Mutational analysis of a minibinder designed against IstB

The target was IstB, a bacterial ATP-binding protein, represented here by a sequence that may cover only one domain.

Target sequence: MPSHHNILIVGPCGTGKTFLACALAHKACLSGYTSLYCRVGRLLSELQLGKGDGQYSKRMTELAKTDVLILDDFGLSPLTEDHQRDLLEILDDRHDKHSTIVTSQVPIKLWHDCIGNETLADAILDRLVHNSYRVEIKGESMRKARNHIGKDKNSLKEEKTPNPLLVQKSDED

The starting design was a 69-residue minibinder: QKEQAYYEFIQALAAFARESGESIRFKNPDPKNPNGKPQLEIDLDKLPPEKREKYKKVMEKFRKYLKEQ

Computed backbone of the complex, before any changes:
């Protein structure tokens, strides 16, 4: 990967966030990178259960070394403080080394409240949002995904003259 | 048609990911061959039989995509 940017994919349920994340993971695999898809809630629950049988250390090592990690459905359910600490450790181990893709139906501006603990939320978001591309999907996801797939060969030229009626993706902070 | 097969593959993969909740590993098992076929790796020891059948369907669409390239 030419950069270690995170990708934050936000939009309503059913708008193709998981589809896009999986497409990016598969593309990374074609380029020789490793990718790992996880549901955030299940991952964090499994980590807590694994502390009793030694699986925690193995899982944390895998998460730290995978080139592209997908954390799907962030913000779907509340995080305990133990979940928040594990999430922070995962992100800290990956910071400036590997790319993390997060999908969420919650707008990024509300993520601090979804995490809960003020100090842990600050630390987590600093590692997620720093050096990230933000992709917002707004209710036209199927049309947008089809247009992007059908226009891959010519996408650069069409971005020069954006249609004012289309919603554009933003890669800025 | 190539784009349709790819779309169907990724759509099936995403549906499997959301329905199963299982972690999905993407890696090329032969990293020395950059043109080698990519593979999807799931821990089958933890995958109940009904989820294995859905995973097989995902792999069928993956093979269709590869043939149409």
């Amino acid at each position: 990967m030419p950069s270690h940017h995170n990708i934050l994919i936000v939009g309503p349920c059913g708008t193709g966030k998981t589809f896009l994340a999986c497409a990016l993971a598969h593309k990374a695999c074609l380029s020789g990178y490793t990718s790992l898809y996880c549901r955030v809630g299940r991952l964090l629950s499994e980590l807590q259960l694994g502390k009793g049988d030694g699986q925690y250390s193995k899982r944390m090592t895998e998460l730290a070394k995978t080139d592209v990690l997908i954390l799907d459905d962030f913000g779907l359910s509340p995080l305990t403080e133990d979940h928040q600490r594990d999430l922070l450790e995962i992100l800290d181990d990956r910071h400036d080394k590997h790319s993390t893709i997060v999908t969420s139906q919650v707008p990024i501006k509300l993520w601090h409240d979804c995490i809960g603990n003020e100090t842990l939320a600050d630390a987590i978001l600093d590692r997620l949002v720093h050096n990230s591309y933000r992709v917002e999907i707004k209710g036209e996801s199927m049309r947008k995904a089809r247009n992007h797939i059908g226009k891959d060969k010519n996408s650069l030229k069409e971005e020069k003259t954006p249609n004012p009626l289309l919603v554009q993706k933003s890669d800025e902070d | 048609q190539k784009e349709q097969a790819y779309y169907e593959f990724i759509q099936a993969l995403a549906a499997f990911a959301r329905e199963s909740g299982e972690s999905i590993r993407f890696k090329n098992p032969d990293p020395k061959n950059p043109n080698g076929k990519p593979q999807l790796e799931i821990d089958l020891d933890k995958l109940p039989p009904e989820k294995r059948e859905k995973y097989k369907k995902v792999m069928e669409k993956f093979r269709k995509y590869l043939k149409e390239q």

The site on the target comprised a helix bearing Thr18, Phe19, Cys22, His26 and Cys29, a strand running from Thr34 to Arg39, and nearby charged residues including Arg42, Glu46, Arg59, Glu62 and Asp73. The binder laid its first helix across the target helix and paired its first strand with the target strand. All structures and outcomes described here were computed from predictions of the interface, and none was measured. Each candidate was compared with the working design, the best obtained up to that point, beginning with the starting sequence.

(1) The mutation Q39R replaced a glutamine in the binder's second strand that only grazed target Cys29. The candidate performed about equally in silico and was not adopted. The arginine found no lasting partner, suggesting that this position lay at the margin of the interface.

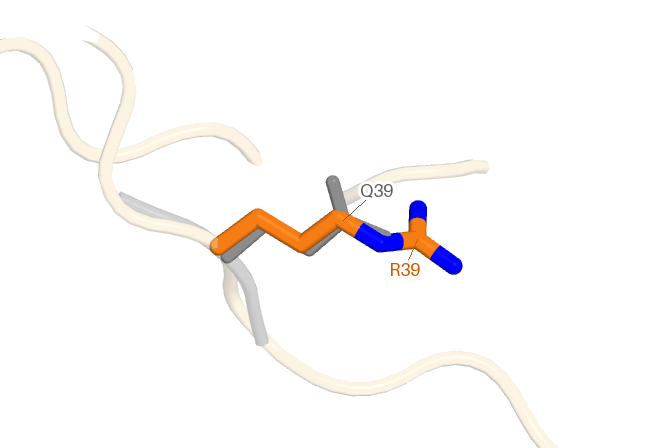
Q39R, with no target residue near enough to draw; in the close-ups the old side chain is gray, the new one orange and target residues blue. Only one of the repeated predictions is pictured each time, with dashes for its possible hydrogen bonds; the description keeps to bonds found in a majority of the models.

(2) F26V altered the binder's first strand, where Phe26 rested against target Ala25, His26, Cys29 and Ser35 and shared a backbone hydrogen bond with Ser35. The result was a far poorer predicted binder, with no reliably modelled pose. Valine suits a strand but was probably too short to reach across to the target helix.

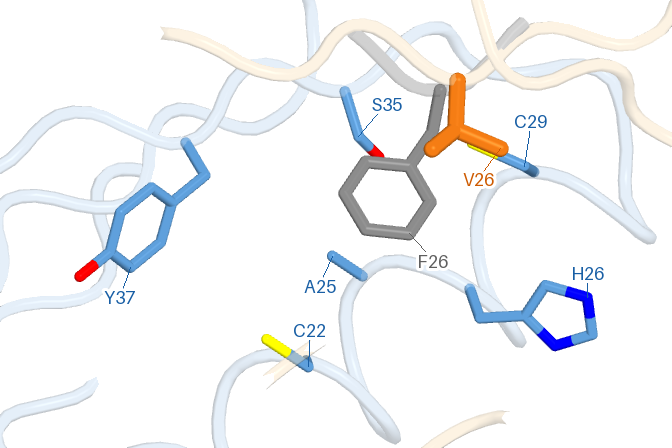
F26V beside target Ala25, His26, Cys29 and Ser35.

(3) In the binder's first helix, A14M enlarged an alanine that sat against target Thr18 and Phe19. This candidate underperformed severely in silico, and the complex could not be modelled with confidence. The two helices likely approached too closely here to admit a long side chain.

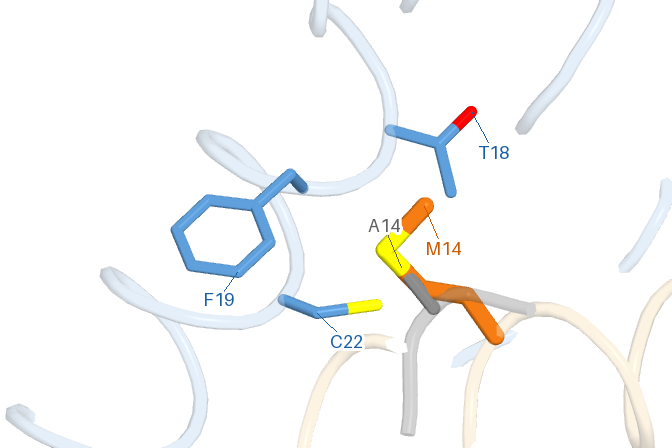
A14M with target Thr18, Phe19 and Cys22.

(4) G21D placed an aspartate in the loop after that helix, where the glycine lightly brushed target Arg39 and Arg42. It gave a poorer predicted binder and was set aside. Asp21 lay against Arg42 and formed a backbone hydrogen bond to it, but binder Ser20 lost its own bond to that arginine. Binder Ile24 and Phe26 also lost packing against target Tyr37 and His26, respectively. Removing the flexible glycine may have shifted the loop and the strand beyond it.

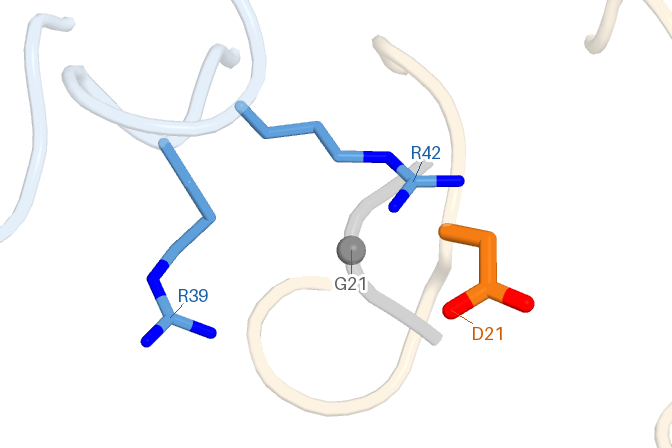
G21D near target Arg39 and Arg42.

(5) Leu13, in the binder's first helix, contacted target Cys22 and was exchanged for tyrosine in L13Y. Performance in silico fell sharply, and no dependable pose emerged. A rigid ring with a polar tip presumably fitted badly in a space suited to an aliphatic side chain.

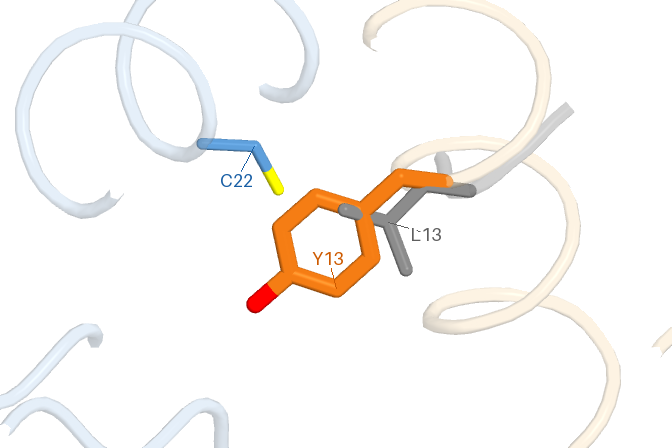
L13Y next to target Cys22.

(6) F9T removed a ring from the same helix that leaned on target His26. The candidate was a much poorer predicted binder, and its placement on the target was uncertain. Threonine offers little nonpolar surface and is unfavorable in helices, either of which could have contributed.

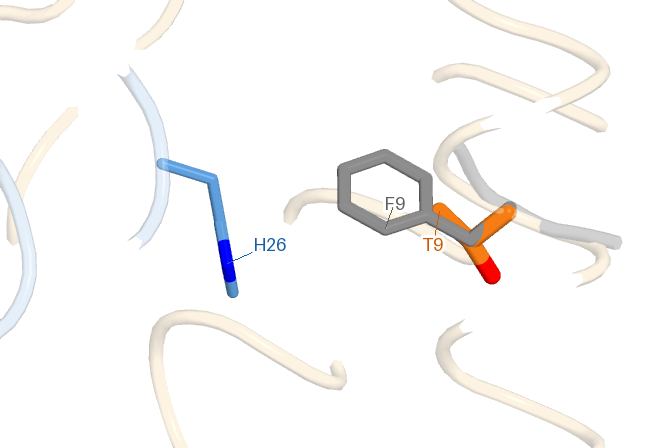
F9T next to target His26.

(7) F9H substituted histidine for the same phenylalanine, again at its contact with target His26. It underperformed the working design in silico, though less severely than F9T. His9 made only glancing contact with the target histidine. Together, the two candidates suggested that a ring helped here and that a larger, nonpolar one served best.

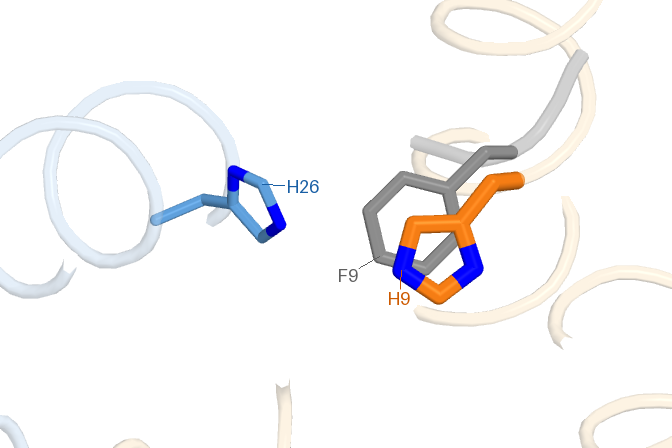
F9H next to target His26.

(8) One helical turn earlier, Y6E replaced a binder tyrosine that only skimmed target Ala23 and His26. The candidate was a better predicted binder and became the working design. Glu6 both lay against His26 and hydrogen-bonded to it. Tyr65, in the binder's second helix, gained a hydrogen bond to the same histidine, while binder Pro38 lost contact with it. The gain probably came from supplying polar partners to an imidazole previously held by packing alone.

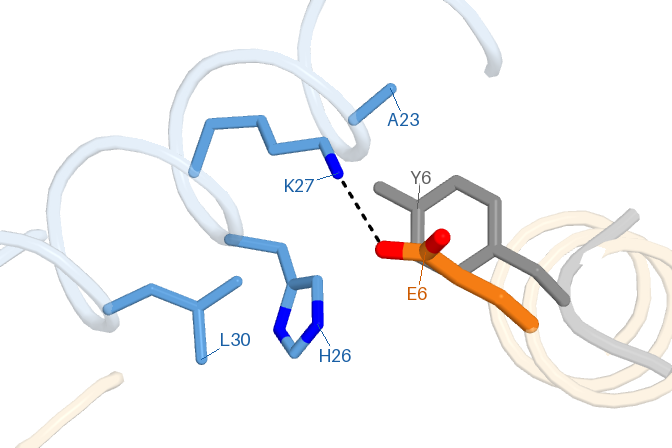
Y6E among target Ala23, His26, Lys27 and Leu30.

(9) G21D was next made in the design carrying Glu6, where the loop glycine still had only faint contact with target Arg39 and Arg42. Here it underperformed by a wide margin in silico. Asp21 formed a salt bridge with Arg39, but binder Ala17 and Ser20 lost their backbone hydrogen bonds to Arg39 and Arg42, respectively, and Glu6 lost its bond to target His26. In both backgrounds, the aspartate appeared to disturb more than its new contact repaid.

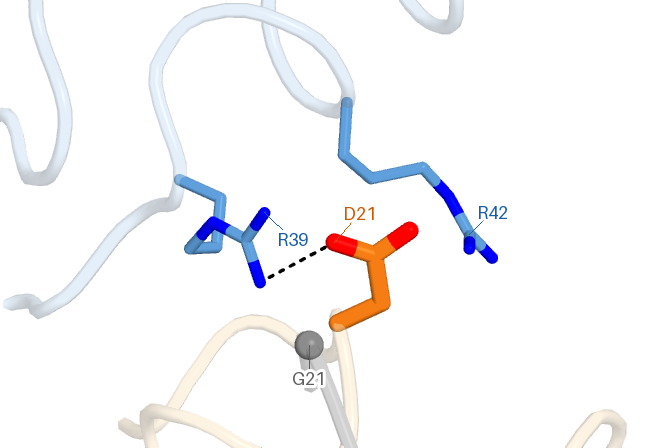
G21D in the Glu6 background, near target Arg39 and Arg42.

(10) I10A shortened a residue of the binder's first helix that nestled among target Phe19, Cys22, Ala23 and His26. A far poorer predicted binder resulted, without a trustworthy pose. Alanine likely left a cavity at the center of the hydrophobic contact between the helices.

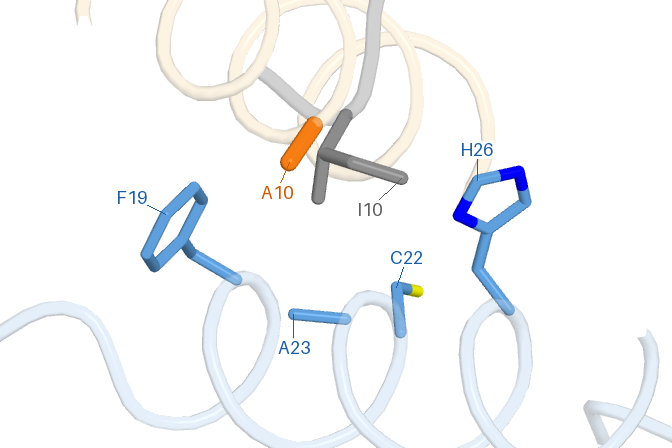
I10A among target Phe19, Cys22, Ala23 and His26.

(11) L13K put a lysine in place of the binder leucine that met target Cys22. The candidate underperformed badly in silico and could not be placed with any certainty. Although flexible, lysine would have brought a charge into largely nonpolar surroundings.

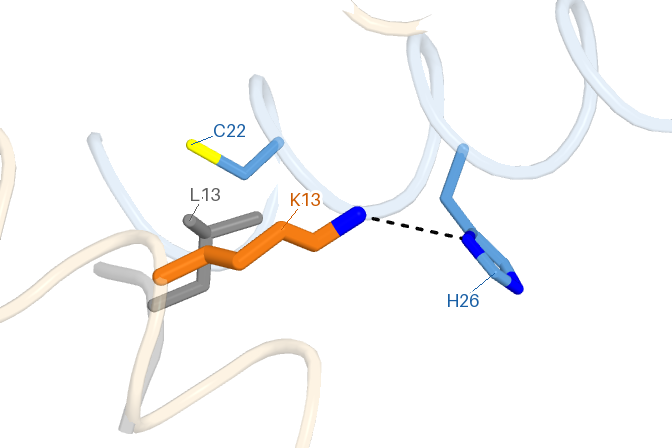
L13K with target Cys22 and His26.

(12) L13H replaced that leucine, and its contact with target Cys22, with histidine. This too was a much poorer predicted binder whose pose remained unresolved. Tyrosine, lysine and histidine differ in shape but all carry polar groups, so the position seemed to call for a wholly nonpolar side chain.

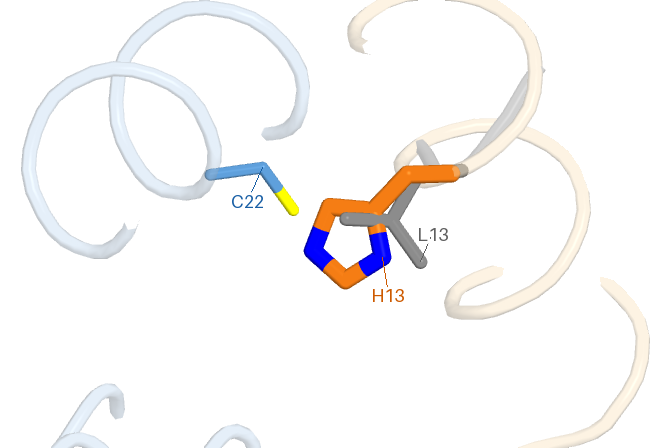
L13H, laid onto the earlier design's pose, next to target Cys22.

(13) F26M changed the binder's strand phenylalanine, which touched target Ala25, His26, Cys29 and Ser35, to methionine. It outperformed the working design in silico and was carried forward. Met26 retained the packing against Ala25, His26 and Cys29 and the backbone pairing with Ser35, and added a further backbone hydrogen bond to that serine. Its neighbors Arg25 and Lys27 settled against target Glu62 and Thr34, respectively. Methionine apparently supplied the reach that valine lacked, while its flexibility may have let the strands sit together more snugly than the ring had.

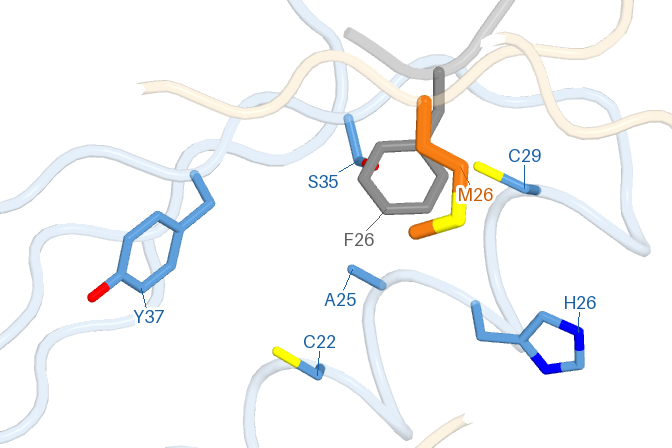
F26M beside target Ala25, His26, Cys29 and Ser35.

(14) E3L lay near the binder's N-terminus, where Glu3 had touched target Ile149 in the starting design but no longer made any persistent contact. The candidate was a poorer predicted binder and was not retained. Leucine did not engage the target either, so the contacts offered no explanation for the decline.

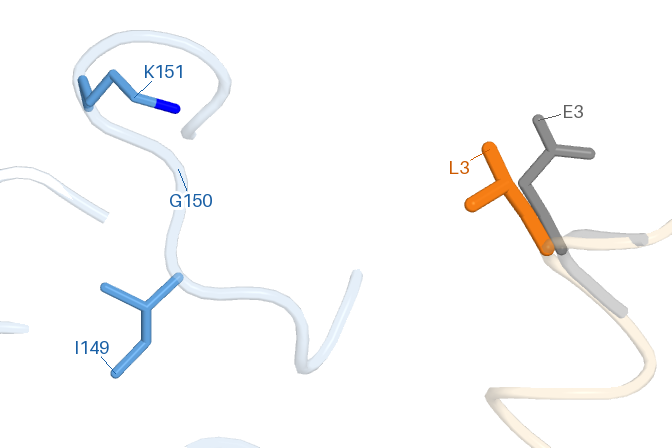
E3L near target Ile149, Gly150 and Lys151.

(15) A14M was introduced into the design carrying Glu6 and Met26, in which the binder alanine adjoined target Thr18, Phe19 and Cys22. Once more it underperformed heavily in silico and yielded no credible pose. The repetition strengthened the inference that there was room for only a small residue.

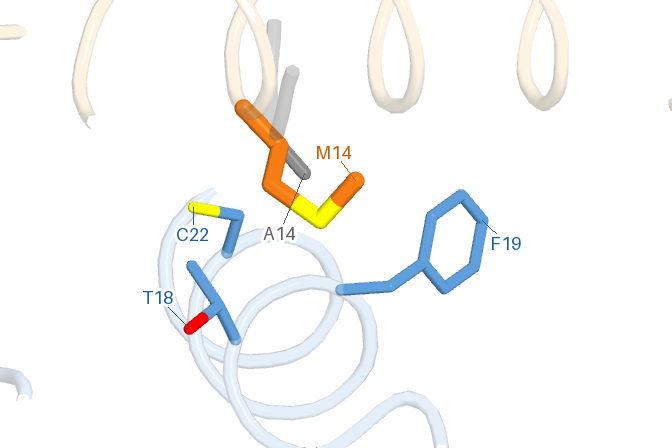
A14M in the Glu6 and Met26 background, with target Thr18, Phe19 and Cys22.

(16) In the loop before the binder's first strand, E22L replaced a glutamate that formed a salt bridge with target Arg42. This candidate was a better predicted binder and became the working design. Leu22 itself only brushed target Tyr37 and Arg42. Elsewhere, binder Lys46 gained a salt bridge with target Glu46, Asn28 came against target Cys29, and Lys51 was no longer close to the like-charged Arg42, although binder Arg25 lost packing against target Glu62. The benefit probably arose from these wider adjustments more than from the leucine's own contacts.

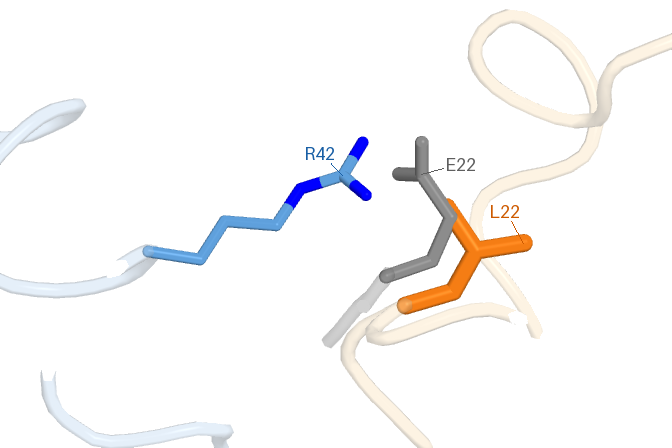
E22L next to target Arg42.

(17) Y65L altered the binder's second helix, where the tyrosine lay against target His26 and hydrogen-bonded to it. The candidate underperformed in silico, leaving the working design unchanged. Leu65 scarcely reached the histidine and had no hydroxyl to offer it. Binder Phe9 and Leu13 regained contacts with target His26 and Cys22 that had lapsed, but Pro31 lost target Gly32, and binder Arg18 drew near the like-charged target Arg39. Loss of the tyrosine's dual contact was the likeliest cause.

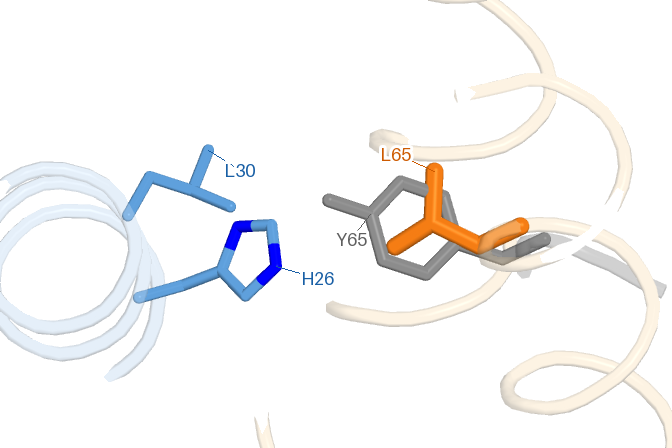
Y65L with target His26 and Leu30.

The best design overall combined Y6E, F26M and E22L. It was a far better predicted binder than the starting design, and its interface was modelled with confidence.

Final sequence: QKEQAEYEFIQALAAFARESGLSIRMKNPDPKNPNGKPQLEIDLDKLPPEKREKYKKVMEKFRKYLKEQ

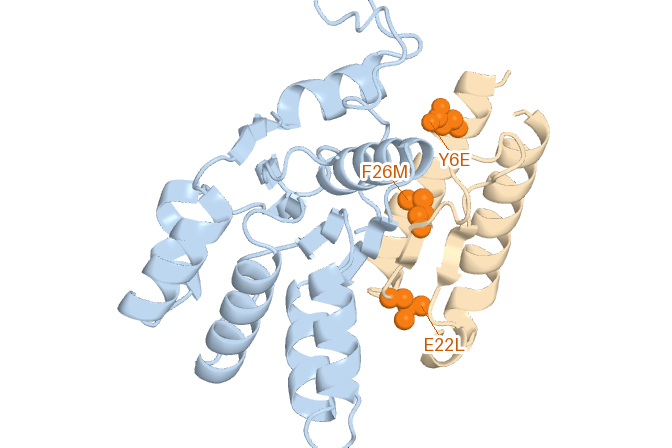
The final complex, with the target pale blue, the binder pale orange and the side chains that differ from the start as orange spheres.

Against the target helix, the predictions favored a close nonpolar fit: a substantial hydrophobic residue at binder position 10, a small one at 14, and a long, flexible one at 26. Phe9 and Leu13 were also preferred to every replacement tried, although neither kept a clear target contact in the final model. Target His26 was best served by hydrogen-bonding partners, glutamate at position 6 and tyrosine at 65. The final model further relied on binder Ile24 and Met26 pairing with the target strand, on Tyr7 and Gln11 covering target Phe19, and on salt bridges from binder Arg18, Arg25 and Lys46 to target Asp73, Glu62 and Glu46, respectively.

The predictions disfavored shortening the side chains at binder positions 10 and 26, enlarging 14, introducing polar groups at 9 or 13, and placing leucine at 3 or 65. They also argued against acidic loop residues aimed at the target's arginines, since glycine at 21 and leucine at 22 each outperformed a side chain capable of forming a salt bridge.